Side-chain replacements in a minibinder against a Vallitalea corrinoid methyltransferase

The target is a corrinoid methyltransferase from Vallitalea, and the sequence used may represent a single domain of it. The site is a mostly helical surface that mixes hydrophobic side chains with polar and charged ones. The binder, 68 residues long, meets it with two helices and their connecting loop.

Target sequence: MDTLNEISKYVQEGQSIKVRKLTISALEKGYTYQQILETLITAMDIIGNKFKKNKVYVPEVLIASRAFNIALDIISPLVDPNMSTYIGKVVIGTVEGDLHDIGKNLVKMMMVGTGFEVIDLGVDISPKKFVEAVRKYKPDIVAMSALLTTTMITMKNTIKLLEEEGLRDNITIFIGGAPITSNYARTIGADIYSTDAASAAELAKEIVSNDS

Starting binder sequence: SKESKEERRKRLERELKKKYNSIARLFALLQDLLENGSEGVGKIAAVAFFEFLKLVREIREIKEKLEQ

A model of the two together, with the target as the first chain:
Amino acid sequence: MDTLNEISKYVQEGQSIKVRKLTISALEKGYTYQQILETLITAMDIIGNKFKKNKVYVPEVLIASRAFNIALDIISPLVDPNMSTYIGKVVIGTVEGDLHDIGKNLVKMMMVGTGFEVIDLGVDISPKKFVEAVRKYKPDIVAMSALLTTTMITMKNTIKLLEEEGLRDNITIFIGGAPITSNYARTIGADIYSTDAASAAELAKEIVSNDS
Amino acid sequence: SKESKEERRKRLERELKKKYNSIARLFALLQDLLENGSEGVGKIAAVAFFEFLKLVREIREIKEKLEQ
């Protein structure tokens, strides 16, 4: 079994120590970073399809992903270090008074996968903190999440503060969360309402992919 | 303005590189969320892997175009 096949096997098994040694050995034997990367992606494709078919479960895919990351860290200095070709920049947070981060993290995951640079402010983020982030990072998109009906008003207050500070016109504002509706988005002056993380990421891509 | 064969090849290679970077960033983010004790780790992992599988399909499509 050649070195690349062993890397694939041990990534799928989550054997991080073996994967580290074999990845270093593969580079020493003259395998290119592209060959190793393709092997890693193929290994994860195999385990991912097993996961989709319920042949493996969350523990198995998590240890495989850890092994993948170890190998990737070894070859990453050999990839073009100027990999700053993001398709756009997103500032994301859960609004003040709201501590729910699962929905925000799902949106972040999808945005990262789509090619965005994501600045994650966290949870319980005041209107002022959103404004400060917009000034600092000059994002294309601001995404706000709320899971409580009592915290939804913070979205309106944040949009109002952005308007008062002269920052509204150069950003697209996404809102989401279980209590959020398209009618509420229109009422408070948000640009986009999204029902789920995949839809949010797809719409974000369309917005930044204008003809240019 | 009609794209030349060499311009098309370079564009597709840039697209491919972006997809590889997205995969790397996706799994790095998954690891960070797991290490920081984020809740909903099973759902986060599932979303990450389904997005990854989509990226693999897109990479395959780009590679097919590069072979034409």

All structures and binding effects described here are computed, and none is measured. Each candidate carries one replacement in the binder and is compared with the parent, the best design up to that point.

Candidate 1. The binder is modified through L29I, and its predicted affinity for the target falls. Leu29, in the first helix, lies against target Lys108, Met109 and Val112. Isoleucine keeps the latter two but loses Lys108, and binder Phe49 also parts from target Phe51. Branching nearer the backbone may shorten the side chain's reach in this setting. The starting design remains the parent.

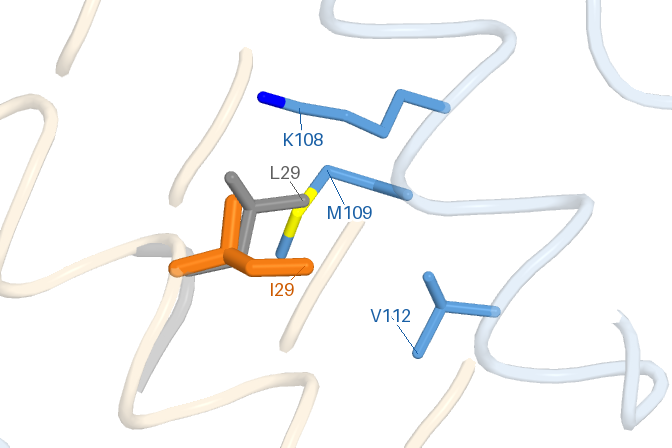
L29I beside target Lys108, Met109 and Val112, with the old side chain gray, the new one orange and the target's residues blue. Dashes in these pictures mark polar contacts in a single prediction; the text counts only contacts that most of the models share.

Candidate 2. The A28R variant shows better predicted binding. Ala28, in the first helix, only grazes target Asn69, whereas arginine extends to form a salt bridge with target Asp73. The gain plausibly comes from pairing a long, positive side chain with a carboxylate that alanine cannot reach. This candidate becomes the parent.

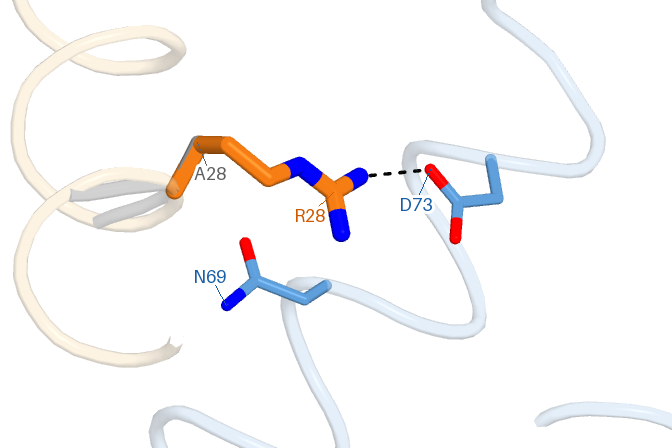
A28R with target Asn69 and Asp73.

Candidate 3. After L26W, the modelled affinity is much lower. Leu26, in the first helix, rests on target Met109. Tryptophan keeps that contact, hydrogen-bonds to the Met109 backbone and reaches target Gly113. Around it, however, binder Leu30 shifts from target Leu62 to Met109, binder Val47 loses Met109, and binder Phe27 loses target Ser65. The indole is probably too bulky, disturbing its neighbours at a cost its own contacts cannot repay. Leucine is retained.

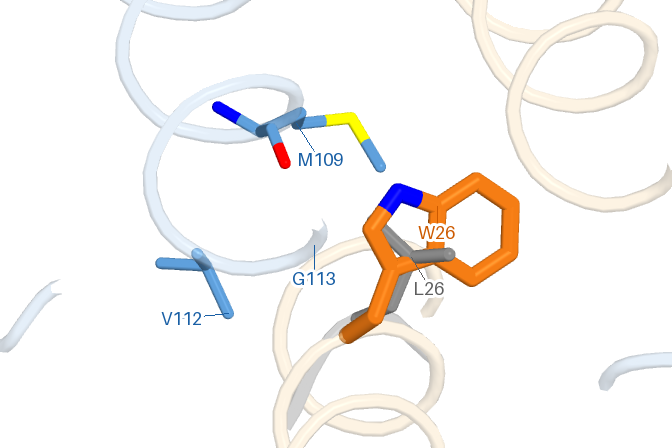
L26W with target Met109, Val112 and Gly113.

Candidate 4. Owing to A24M, the complex is predicted to strengthen. Ala24, in the first helix, makes only marginal contact with target Leu72. Methionine settles against target Leu37, Leu72 and Met83, and binder Tyr20 and Asn21 also pick up Met83, although Tyr20 gives up Leu37. A flexible, nonpolar side chain appears to fill hydrophobic space that alanine leaves empty. The parent now carries A24M/A28R.

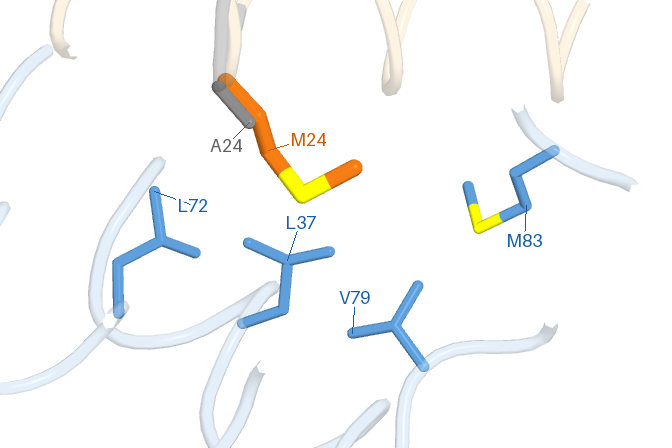
A24M with target Leu37, Leu72, Val79 and Met83.

Candidate 5. With Q31E, the candidate matches the parent in predicted binding. Gln31, in the first helix, touches target Asn69 and hydrogen-bonds to it. Glutamate instead forms a salt bridge with target Arg66. One polar interaction seems to be traded for another of similar worth, so a new charge pair need not bring a net gain. Glutamine stays.

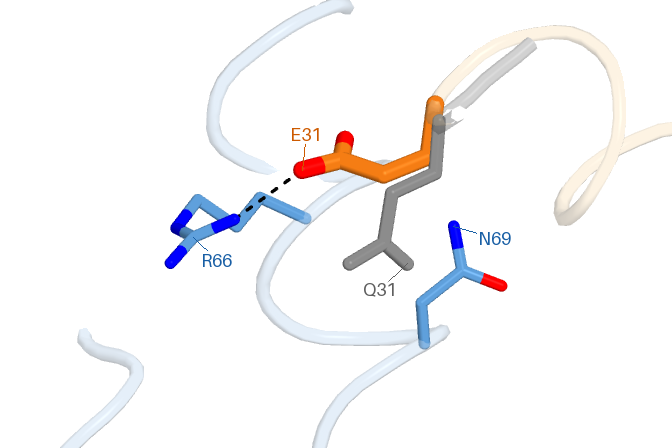
Q31E with target Arg66 and Asn69.

Candidate 6. Once V47A is introduced, the modelled interaction persists essentially unaltered. Val47, in the second helix, sits against target Leu106, Met109 and Met110, which alanine only brushes. That this loss costs so little is not explained by the contacts, though other binder residues covering the same patch may compensate. The replacement is not carried forward.

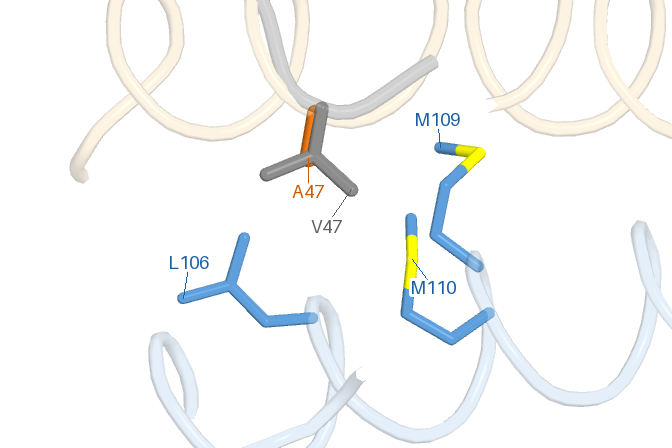
V47A with target Leu106, Met109 and Met110.

Candidate 7. The binder is altered by N21I, and its predicted affinity holds steady. Asn21, in the first helix, contacts target Met83, while isoleucine merely skims Met83 and Ser84 of the target. Binder Tyr20 also loses Met83. Extra hydrophobicity presumably offers little when the side chain finds no snug surface to lie on. The parent is unchanged.

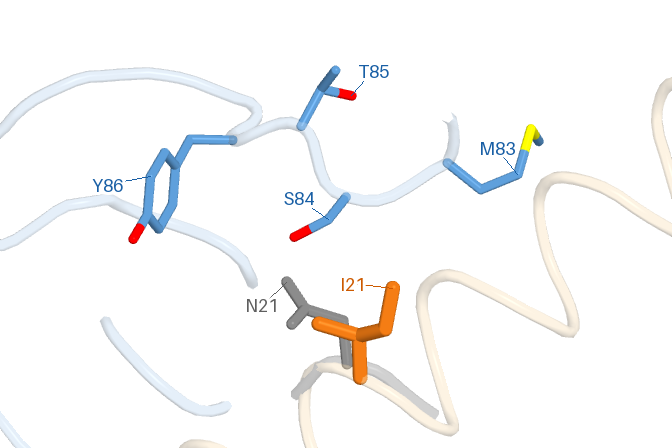
N21I with target Met83, Ser84, Thr85 and Tyr86.

Candidate 8. The V41E variant shows about the same computed binding. Val41, early in the second helix, touches target Leu62, and glutamate has no lasting contact with the target. Binder Leu30 and Leu34 still cover Leu62, which may make the valine contact dispensable. Elsewhere, binder Arg60 gains a salt bridge with target Asp45. Valine is kept.

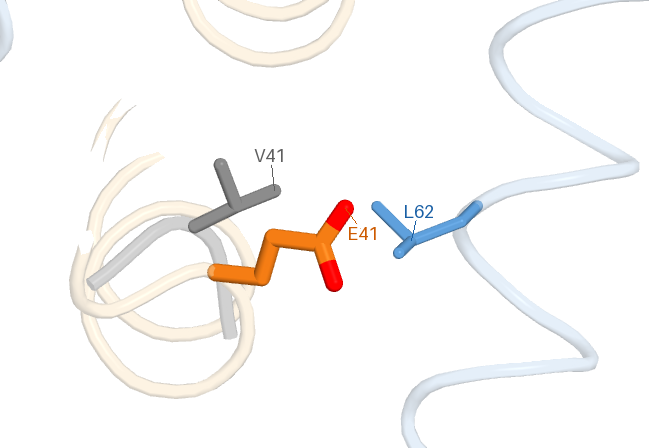
V41E with target Leu62.

Candidate 9. After A45V, the predicted affinity is about the same. Ala45, in the second helix, scarcely reaches target Leu62, whereas valine lies against target Phe51, Val58 and Leu62. Meanwhile, binder Leu30 and Val41 lose Leu62, and binder Phe50 loses target Phe51. The added bulk appears to take over surface that its neighbours already cover, with little net benefit. The parent stands.

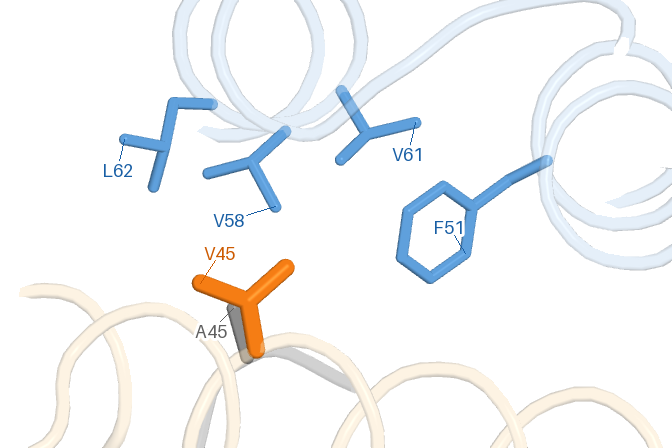
A45V with target Phe51, Val58, Val61 and Leu62.

Candidate 10. As a result of F52A, the modelled complex weakens sharply. Phe52, in the second helix, spreads across target Ile41, Met44 and Asp45, and alanine holds none of these contacts. Binder Tyr20 also loses its hydrogen bond to target Glu38. Removing the ring probably leaves a gap over the hydrophobic Ile41 and Met44, which marks this phenylalanine as a likely anchor. It is retained.

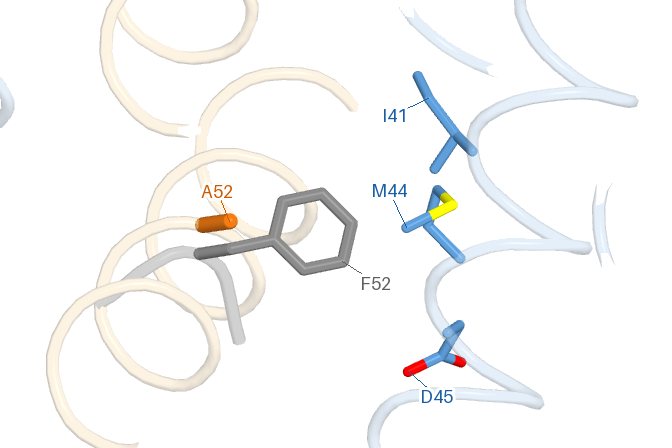
F52A with target Ile41, Met44 and Asp45.

Candidate 11. The Y20E candidate stands level with the parent in predicted binding. Tyr20, in the first helix, hydrogen-bonds to target Glu38 and lies against it and target Ile41 and Met83. Glutamate touches target Leu37 instead and brings a like charge close to Glu38. Binder Arg60 gains a salt bridge with target Asp45, which could offset some loss, but the contacts do not fully account for the tolerance. Tyrosine stays.

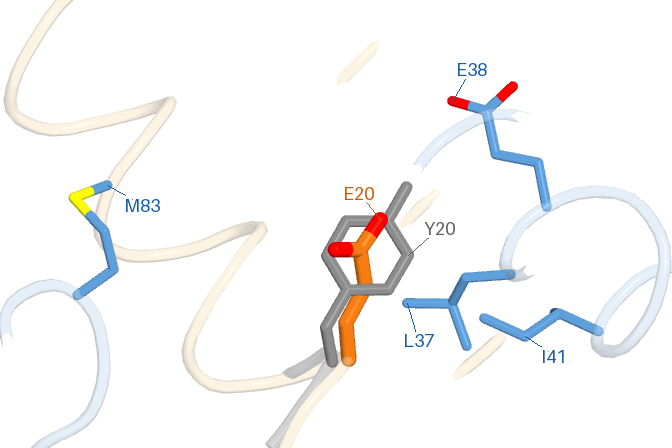
Y20E with target Leu37, Glu38, Ile41 and Met83.

Candidate 12. Once F50Y is made, the computed interaction carries on much as before. Phe50, in the second helix, contacts target Phe51 and Lys52. Tyrosine keeps only Lys52, and its hydroxyl finds no hydrogen-bond partner on the target. The contact with target Phe51 seems to contribute little from this position. The replacement is not adopted.

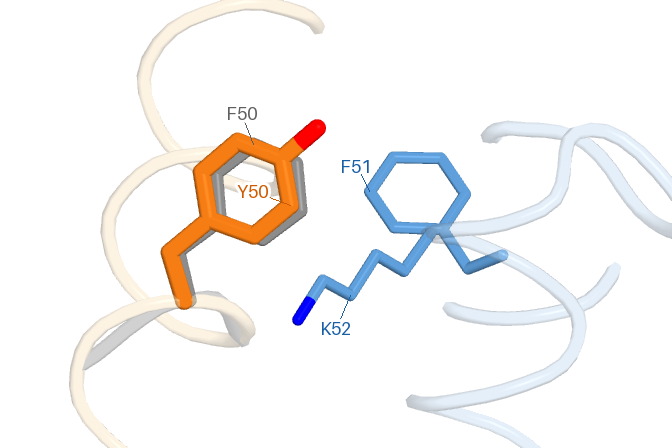
F50Y with target Phe51 and Lys52.

Candidate 13. The binder is modified through E51K, and its expected affinity holds steady. Glu51, in the second helix, rests on target Met110 and Gly113, and lysine does likewise. Neither forms a salt bridge with the target. The contact likely depends on the aliphatic stem that both side chains share, leaving the sign of the charge unimportant. The parent keeps glutamate.

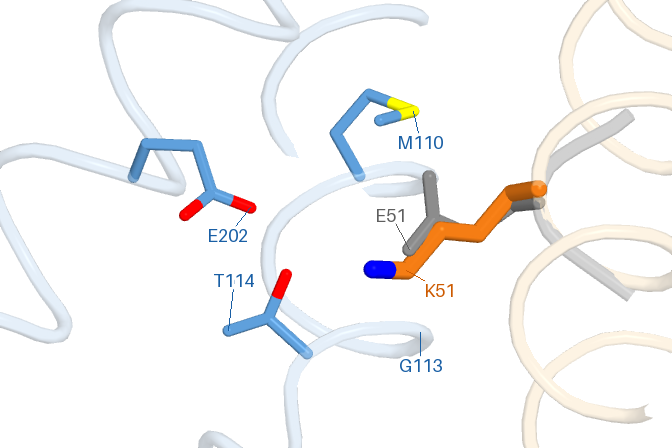
E51K with target Met110, Gly113, Thr114 and Glu202.

Candidate 14. The L29I variant, now made on the A24M/A28R parent, shows essentially unchanged predicted binding. Here Leu29 contacts target Lys108 and Met109, and isoleucine keeps both while adding target Val112. In candidate 1 the same replacement loses Lys108, which may explain the different outcomes. Its effect thus seems to depend on the surrounding design more than on any fixed penalty for branching. Leucine remains.

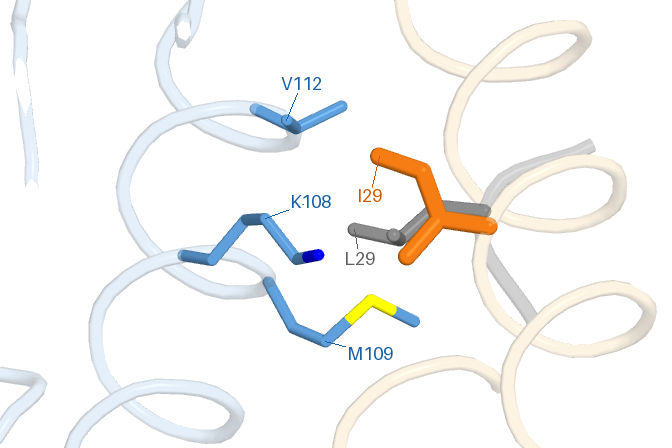
L29I on the A24M/A28R parent, with target Lys108, Met109 and Val112.

Candidate 15. After Y20Q, the modelled affinity is roughly the same. Glutamine gives up the contacts of Tyr20 with target Glu38, Ile41 and Met83, and instead hydrogen-bonds to target Gln34 and touches target Leu37. Taken with Y20E, this suggests that the position needs neither an aromatic ring nor the hydrogen bond to Glu38. The parent is retained.

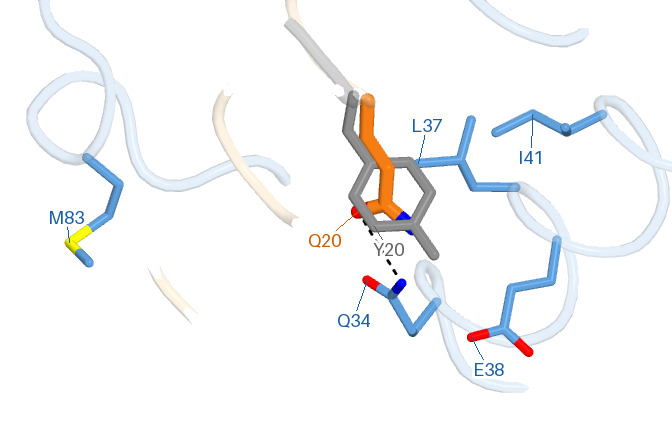
Y20Q with target Gln34, Leu37, Glu38, Ile41 and Met83.

Candidate 16. With G42A, the complex is predicted to stay as it was. Gly42, early in the second helix, makes only slight contact with target Val58, as does alanine, and no other contact changes. Alanine generally favors helices more than glycine does, but its methyl group apparently adds no useful packing here. Glycine is kept.

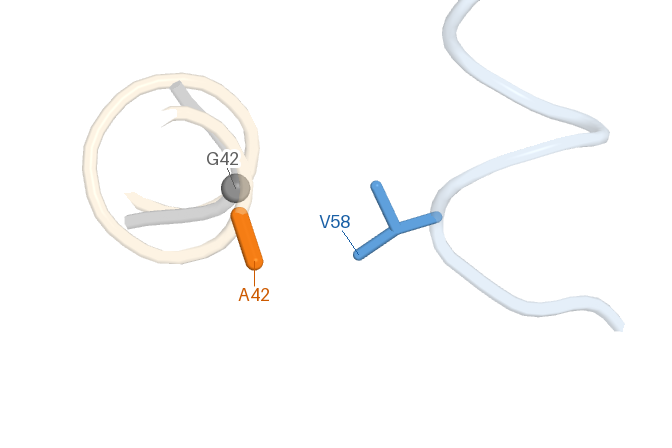
G42A with target Val58.

Candidate 17. The F27E candidate falls far below the parent in predicted binding. Phe27, in the first helix, lies against target Met44 and Phe68 and makes a backbone hydrogen bond with target Asn69. Glutamate preserves that bond and the Phe68 contact and adds a hydrogen bond to target Ser65, but loses Met44. Placing a carboxylate in this largely nonpolar hollow probably costs far more than the new bond returns. Phenylalanine stays.

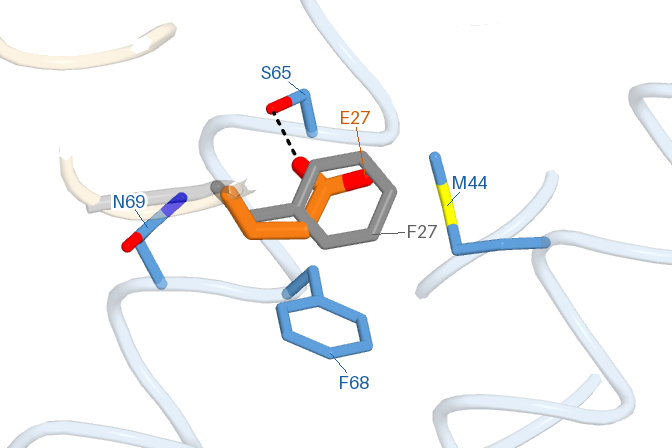
F27E with target Met44, Ser65, Phe68 and Asn69.

Candidate 18. Once F50A is introduced, the computed interaction is essentially unaltered. The contacts of binder Phe50 with target Phe51 and Lys52 disappear, and alanine makes no stable ones of its own. Together with F50Y, this implies that the ring is peripheral, unlike that of nearby binder Phe52. The replacement is not carried forward.

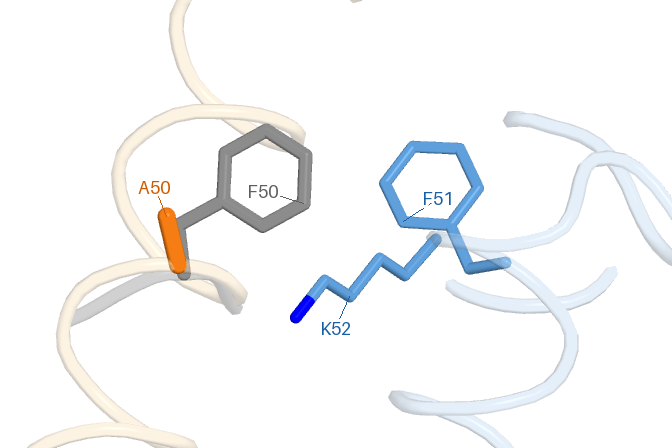
F50A with target Phe51 and Lys52.

The best design overall is candidate 4, which differs from the start by A24M/A28R. It is predicted to bind far better than the starting design, and its interface is modelled with confidence.

Final binder sequence: SKESKEERRKRLERELKKKYNSIMRLFRLLQDLLENGSEGVGKIAAVAFFEFLKLVREIREIKEKLEQ

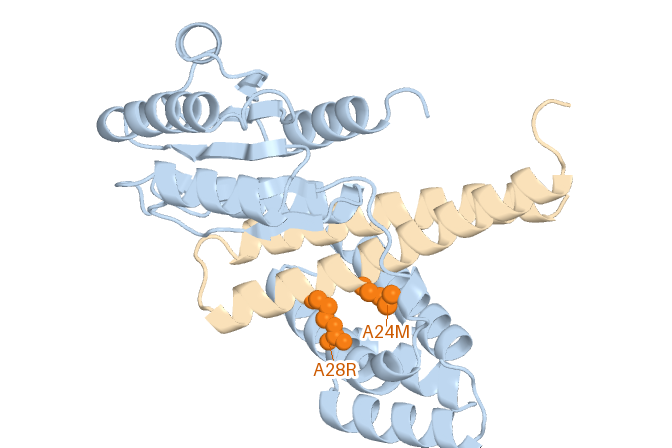
The whole final complex, with the target pale blue, the binder pale orange and the side chains that differ from the start as orange spheres.

For this target, the predictions favor a hydrophobic core with a well-placed charge beside it. Binder Phe27 and Phe52 appear to carry the interface, with large nonpolar rings covering target Ile41, Met44 and Phe68 between them. Binder position 26 suits a medium aliphatic residue such as leucine against target Met109. Position 24 benefits from a longer nonpolar side chain such as methionine, reaching target Leu37, Leu72 and Met83, and position 28 from an arginine that pairs with target Asp73. Leucine is the safer choice at binder position 29. Binder Phe49 also makes broad contact, with target Met44, Gly48, Phe51 and Val61, but its contribution is untested.

Binder positions 20, 21, 31, 41, 42, 45, 47, 50 and 51 tolerate the replacements tried, each made singly, without predicted gain. The predictions argue against a negative charge at position 27, truncation at position 52 and a residue as large as tryptophan at position 26. They favor new contacts that reach unoccupied target surface or an unpaired charge while preserving the existing core.